Interviewer: A phenylalanine sits among the loops at this site on thiamine phosphate synthase from Caulobacteraceae. The target sequence is: MASKSEAEALARAAATLGRRAAREKRDARSADTRLPDLWFVTDPVRTPDPLAVAETLPRGSGVIYRAFGAADAETVGRTLAALARRRGLMLLVGADPVLARRIGAHGVHLPQRLMHLAPRLRARWPQWRLSCAAHDARAVVAAGRLRVDAVLLSPVFPSRSPSATRPLGPLRFASLVALARVPVYALGGVDAITARRLGLTGAVGLAAVDGLTPRASTTRIPAQTEACLSDLL

The starting nanobody is: EVQLVESGGGVVQPGGSLRLSCAASGNTIGNYMNYWYRQAAGIERELIASINNVGKPAYVDSVKGRFTISRDNSENTMYLQMNSLRAEDTGLYYCATLLPDFFGKVKVWGQGTLVTVSS

Folding the sequences together gives this model.
Amino acid sequence: MASKSEAEALARAAATLGRRAAREKRDARSADTRLPDLWFVTDPVRTPDPLAVAETLPRGSGVIYRAFGAADAETVGRTLAALARRRGLMLLVGADPVLARRIGAHGVHLPQRLMHLAPRLRARWPQWRLSCAAHDARAVVAAGRLRVDAVLLSPVFPSRSPSATRPLGPLRFASLVALARVPVYALGGVDAITARRLGLTGAVGLAAVDGLTPRASTTRIPAQTEACLSDLL
Amino acid sequence: EVQLVESGGGVVQPGGSLRLSCAASGNTIGNYMNYWYRQAAGIERELIASINNVGKPAYVDSVKGRFTISRDNSENTMYLQMNSLRAEDTGLYYCATLLPDFFGKVKVWGQGTLVTVSS
């Protein structure tokens, strides 16, 4: 959980990366088609109230809604879509094009294993924005060949998520960004402190899960949630 | 590793009740999303209920008002109270928990418990 000032600092760091990318023409899109600088990636455990987080995002931010089969996925999704319209947010749905259609999202985010679906989704819904996850050089190159709109490259830093792989670190992250033919966002262990190490990497912005979640003034962070953890066993 | 074991299935008349249990070992299911699914013969496994890490339940329309999902974190056990059972509720009932994996999340499943609703 991050404090309000930490979430604001992360949003400012993302905006700085976006401005730098625009000057260097790494994100050559016009203002009318520009992707957000900052993505909030939902997680049903780490961000159990995604609406509360989305209310605090700067105008023009993005949300990647990942319902993971929750029984209320469409209800929460419709509410999030309405909020996105009010707040000027871009909304993508993770891995579920049917849900994206039902709630009127702006497009879909694909996990790496589903990246191959991007051409079919583009052909079927050409107005959609498509992003995908990538975790290595092969996936970054494939994303360019498949002409997705953006890549979320992870994990850059150590995080509370379990991982069988080591984080990339800023240097390897930057070398993978250099291979990319599409905009690249940093994800994984990204918060107000670690974002400072991304300024010269070529990233066009940032994505975060709990680095954007405001801490309630009286709430203890449950140790079990943060110590959650096939990682620890 | 997490292991899930369902129990409490059986044969019951229409209008009857059953309570299913899903005992977990190897991990604390209260930290994750948990689910009940069912599968009738020849049909895809269908979601019926979910409960999140803060205890908020959710249900599909076909079971709302009849089924209740709950969890006892001290016993590391999830339950499904099924009331007003109908013939169409017959099937194999699975619990599942959503765990982190390599680059995402994966559901870990129990082996299932059979519920038969017949007159």

How do they meet?

Designer: These structures and binding outcomes are all computed predictions, with no experimental measurement behind them. Numbering each chain sequentially, rather than by an antibody scheme, that residue is target Phe68. Binder Leu98 and Lys105 rest against it, and binder Tyr35 hydrogen-bonds to its backbone.

Interviewer: The first candidate changes binder phenylalanine 102 to glutamate in CDR3, replacing a ring that lies against target Ala164 and Thr165. Does that improve the fit?

Designer: No, predicted binding is essentially unchanged, so the parent, our best design so far, stays. Glutamate only grazes target Ser163 and Thr165, which suggests the ring's packing is dispensable.

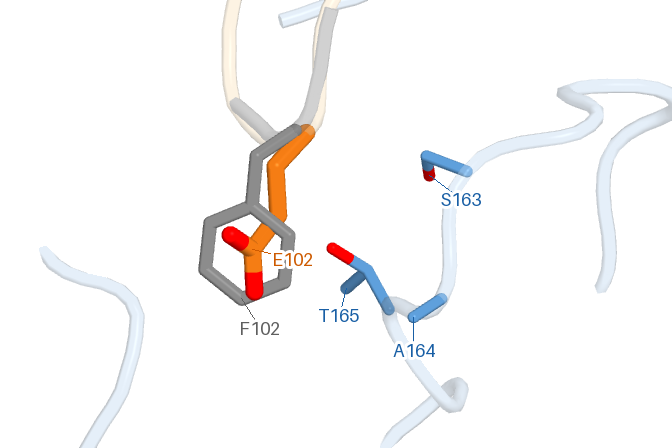
Phenylalanine 102 to glutamate, with the old side chain gray, the new one orange, and target Ser163, Ala164 and Thr165 blue. Here and below, any dashes link polar atoms that lie close in one sampled model; the description keeps to bonds found in a majority of the models.

Interviewer: Next door, binder Phe103 contacts target His135 and Thr165. Would phenylalanine 103 to tyrosine disrupt binding?

Designer: No, modelled binding looks undisturbed, and the parent stays. Tyrosine keeps the His135 contact, while both it and binder Phe102 lose Thr165. The added hydroxyl seems to offer no net benefit.

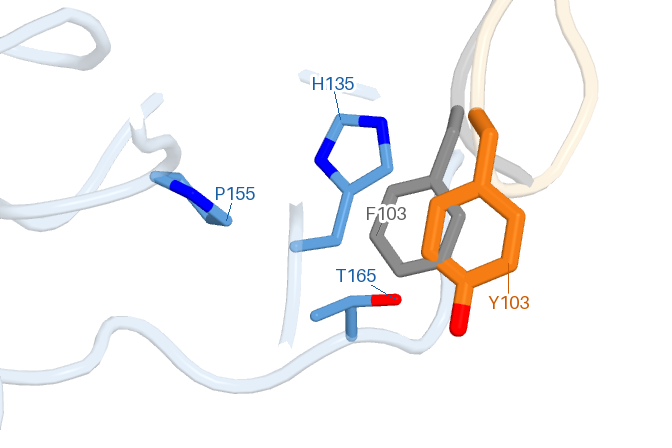
Phenylalanine 103 to tyrosine, beside target His135, Pro155 and Thr165.

Interviewer: In CDR3, Lys105 forms a salt bridge with target Asp43 and leans on Phe68. Does lysine 105 to tyrosine strengthen or weaken binding?

Designer: It is predicted to strengthen it greatly, and this becomes the parent. Tyrosine hydrogen-bonds to target Asp43 and nestles against Asp43, Pro44 and Phe68. The pose shifts, separating binder Met33 from target Pro44 and binder Phe103 from target Thr165. The ring probably more than compensates by covering nonpolar surface while still giving the aspartate a partner.

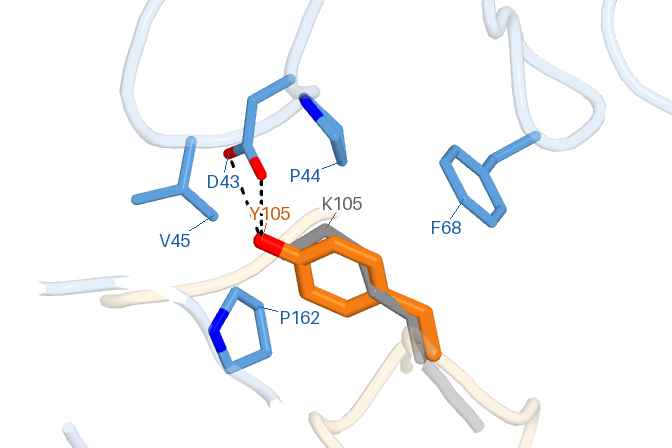
Lysine 105 to tyrosine, among target Asp43, Pro44, Val45, Phe68 and Pro162.

Interviewer: Leu98, also in CDR3, touches target Phe68. Does leucine 98 to phenylalanine improve complementarity?

Designer: No, computed binding is far worse, and leucine stays. The candidate has no reliable pose from which to read contacts, but a larger, rigid ring may simply not fit.

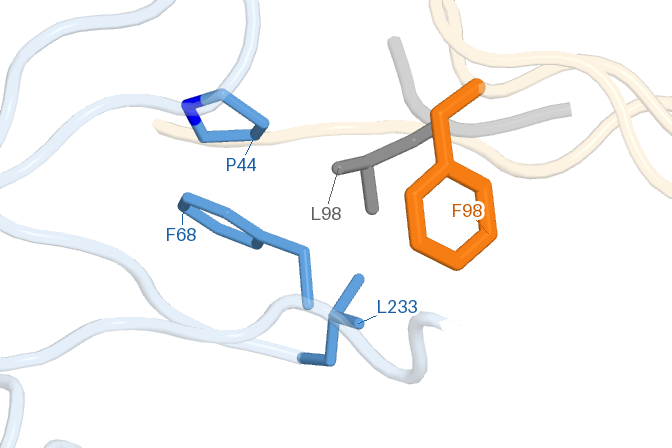
Leucine 98 to phenylalanine, with target Pro44, Phe68 and Leu233.

Interviewer: In CDR1, Asn31 just brushes target Val45 and Cys228. Would asparagine 31 to threonine disrupt binding?

Designer: No, predicted binding holds about level, and the swap is not kept. The pose shifts and threonine only skims Val45, so neither side chain appears to contribute much.

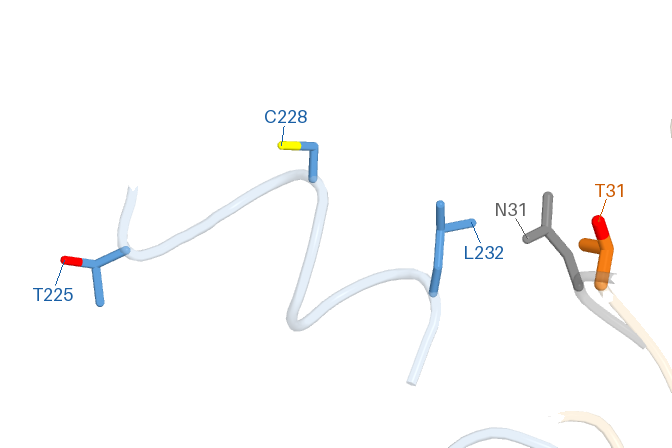
Asparagine 31 to threonine, with target Thr225, Cys228 and Leu232.

Interviewer: Phenylalanine 102 to glutamate comes up again, now in the Tyr105 parent, where the ring rests on target Thr165. Stronger or weaker?

Designer: Predicted to be stronger, and it is carried forward. The pose shifts, the backbone of Glu102 hydrogen-bonds to target Ser163, and binder Tyr105 gains contact with target Val45. The same swap is neutral in the starting design, so its value apparently depends on the arrangement that Tyr105 brings.

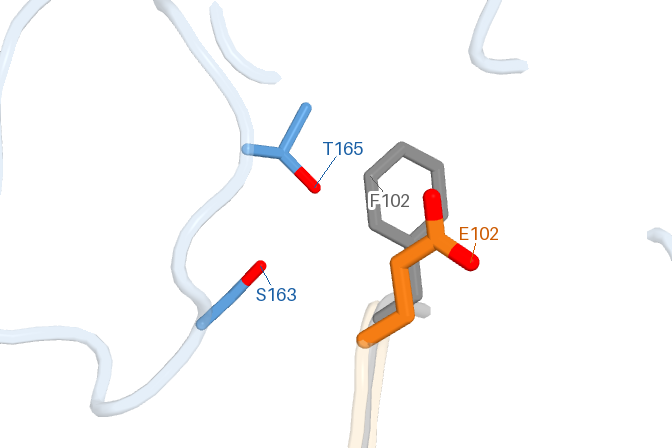
Phenylalanine 102 to glutamate, beside target Ser163 and Thr165.

Interviewer: In CDR2, Ser50 hydrogen-bonds to the backbone of target Ala71. Does serine 50 to lysine improve the fit?

Designer: No, modelled binding worsens sharply, so serine stays. No dependable pose emerges. Serine's short reach suggests the target backbone lies close, leaving little room for a long, charged chain.

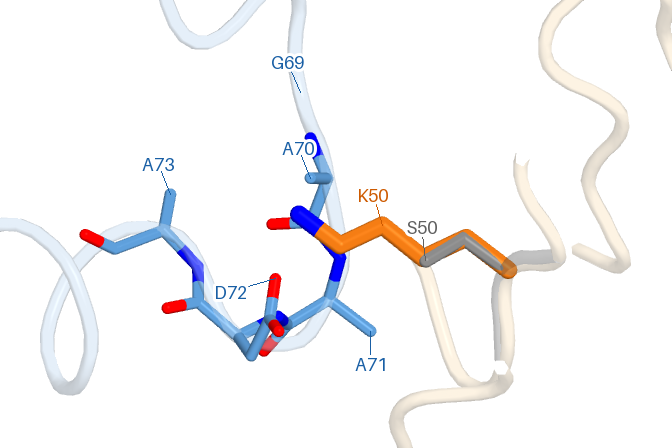
Serine 50 to lysine, laid onto the parent's pose, with target Gly69 through Ala73.

Interviewer: Ala58 in CDR2 sits against target Ala71 and Asp72. Would alanine 58 to valine disrupt binding?

Designer: Yes, predicted binding is severely disrupted, and the parent stands. The nanobody cannot be placed with confidence. Perhaps the surfaces meet so closely that even valine's branch pushes them apart.

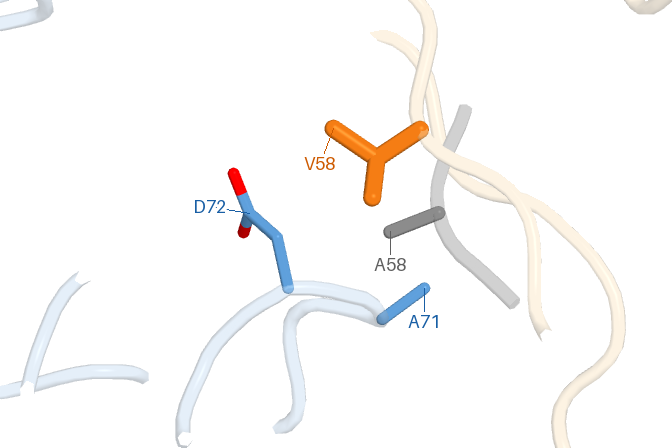
Alanine 58 to valine, beside target Ala71 and Asp72.

Interviewer: Back at binder Ser50 and its bond to target Ala71, does serine 50 to leucine strengthen or weaken binding?

Designer: It is predicted to weaken it greatly, and is dropped. Again the pose is uncertain. Since charged and nonpolar replacements both fare badly, the likely problem is extra bulk, loss of the hydroxyl, or both.

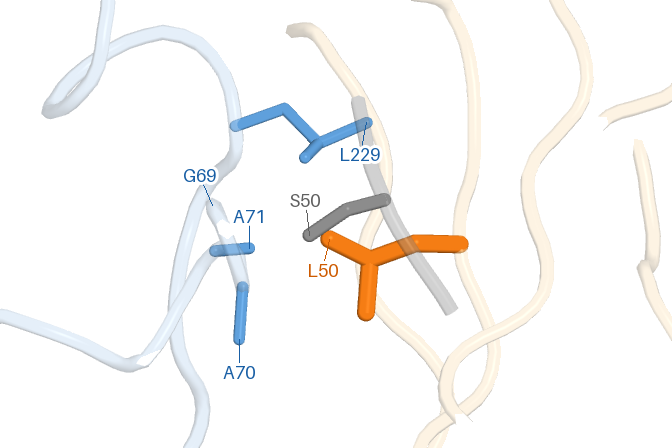
Serine 50 to leucine, with target Gly69, Ala70, Ala71 and Leu229.

Interviewer: Binder Asn31 still grazes target Val45. Does asparagine 31 to arginine suit the interface better?

Designer: Yes, computed binding improves, making this the parent. Arginine has only the same glancing contact with Val45, so the contacts don't explain the gain.

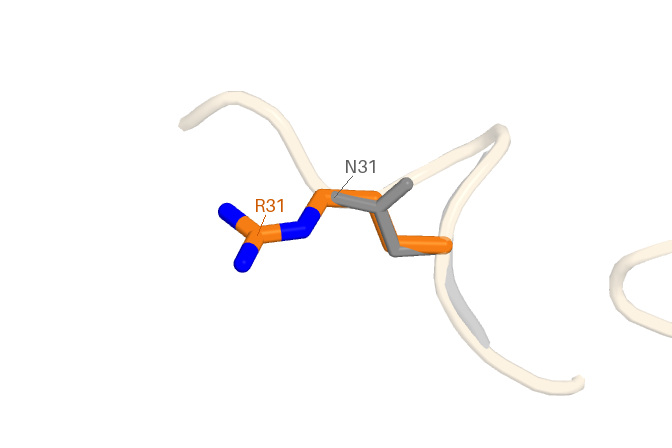
Asparagine 31 to arginine, with no target residue near enough to draw.

Interviewer: Tyr35 in CDR1 hydrogen-bonds to the backbone of target Phe68 and lies against Gly69. Would tyrosine 35 to tryptophan disrupt binding?

Designer: Yes, the predicted loss is large, and tyrosine stays. Tryptophan bonds to the backbone of Gly69 instead. Its bulkier ring and differently placed donor probably match this loop less well, even though a hydrogen bond remains.

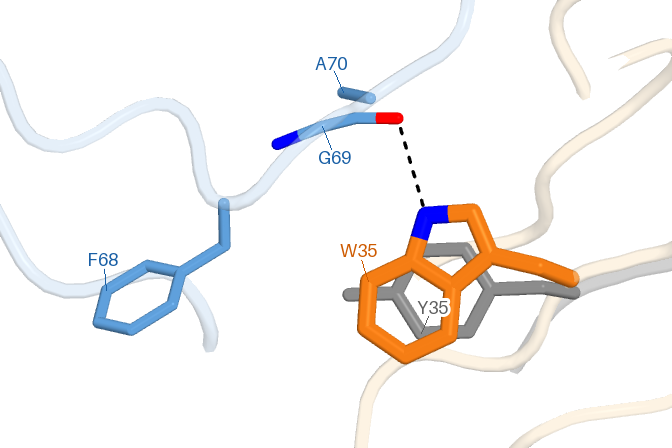
Tyrosine 35 to tryptophan, beside target Phe68, Gly69 and Ala70.

Interviewer: Leucine 98 to phenylalanine returns, with the leucine now touching target Pro44 as well as Phe68. Stronger or weaker in this parent?

Designer: Much weaker in the prediction, so leucine remains. Once more there is no trustworthy pose. The same result in two parents supports the idea that space here is limited.

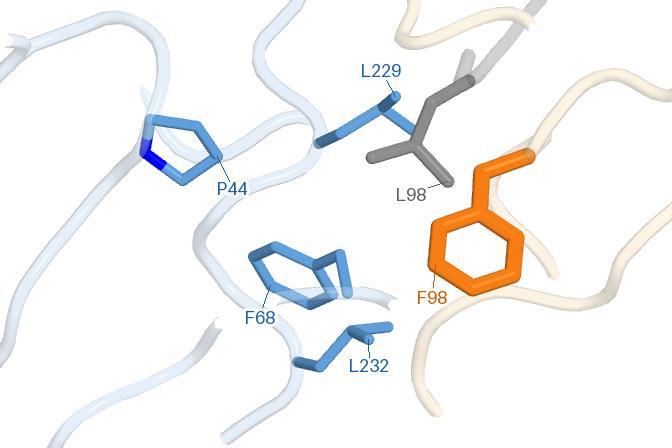
Leucine 98 to phenylalanine, with target Pro44, Phe68, Leu229 and Leu232.

Interviewer: The next candidate pairs glutamate 102 to arginine with glycine 104 to aspartate, in CDR3. In this parent, both old residues lightly touch target Ser163, and Glu102 also brushes target Thr165. Does the pair improve complementarity?

Designer: Yes, predicted binding improves, and both swaps are kept. Arg102 makes a backbone hydrogen bond to target Ser163, and Asp104 forms a salt bridge with target Arg66. Binder Phe103 also gains target Pro155, and binder Tyr105 reaches target Pro162. The new charge pair is a plausible cause, but neither swap is tried alone, so neither can take the credit.

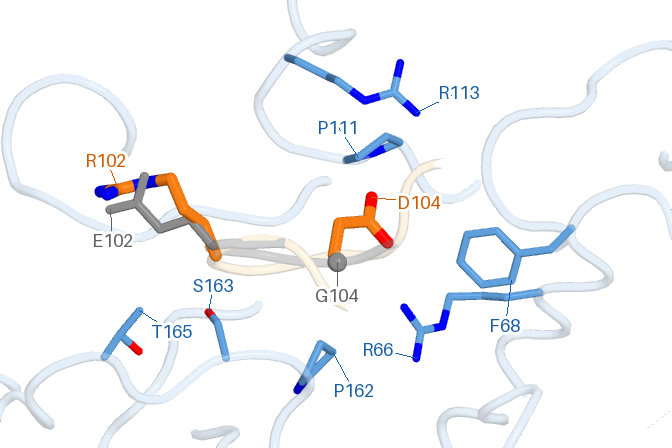
Glutamate 102 to arginine and glycine 104 to aspartate, with target residues including Arg66, Arg113, Pro162 and Ser163.

Interviewer: Another candidate combines asparagine 34 to methionine in CDR1 with arginine 102 to alanine. Asn34 has no consistent target contact, while Arg102 has that bond to target Ser163. Would these disrupt binding?

Designer: Yes, modelled binding is worse, and neither is kept. Met34 also lacks a lasting contact, and Ala102 retains the backbone bond. The contacts leave the loss unexplained, and either swap could be responsible.

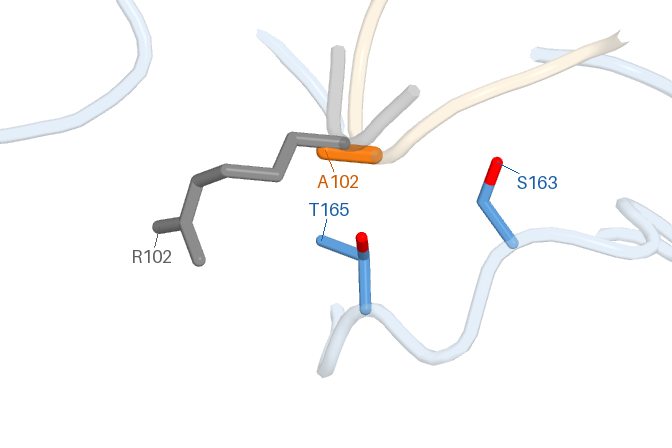
Arginine 102 to alanine, beside target Ser163 and Thr165.

Interviewer: Which candidate ranks highest overall?

Designer: The one carrying Arg31, Arg102, Asp104 and Tyr105. It is predicted to bind far better than the start, with a confidently modelled interface. Its sequence is: EVQLVESGGGVVQPGGSLRLSCAASGNTIGRYMNYWYRQAAGIERELIASINNVGKPAYVDSVKGRFTISRDNSENTMYLQMNSLRAEDTGLYYCATLLPDRFDYVKVWGQGTLVTVSS

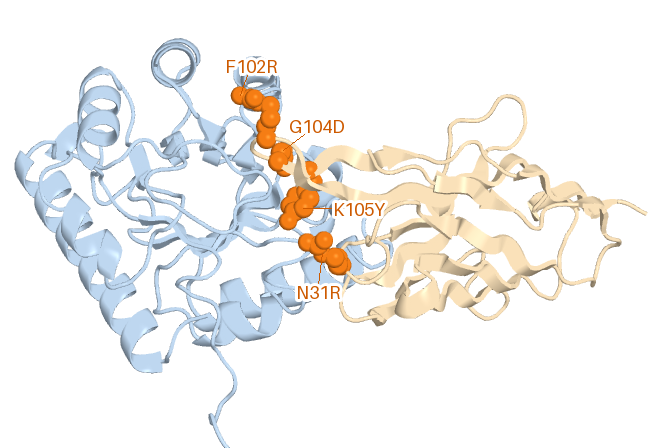
The whole final complex, with the target pale blue, the binder pale orange, and side chains that differ from the start as orange spheres.

Interviewer: So what does this target want from a binder?

Designer: The predictions favor tyrosine at binder position 105, bonding to target Asp43 while covering Pro44, Val45, Phe68 and Pro162. Along the target loop from Phe68 to Asp72, they favor a close fit from the binder: leucine at 98, tyrosine at 35 and serine at 50 to bond to the loop's backbone, and a small alanine at 58.

Elsewhere on the binder, phenylalanine or tyrosine at 103 serves against target His135. Aspartate at 104, facing target Arg66, is favored together with arginine at 102, whose backbone meets target Ser163. Arginine at 31 helps for unclear reasons. Binder Lys56 also pairs with target Asp72, though no swap tests its importance.

Above all, the predictions argue against added bulk at binder positions 35, 50, 58 and 98, where every larger side chain tried is expected to weaken binding greatly.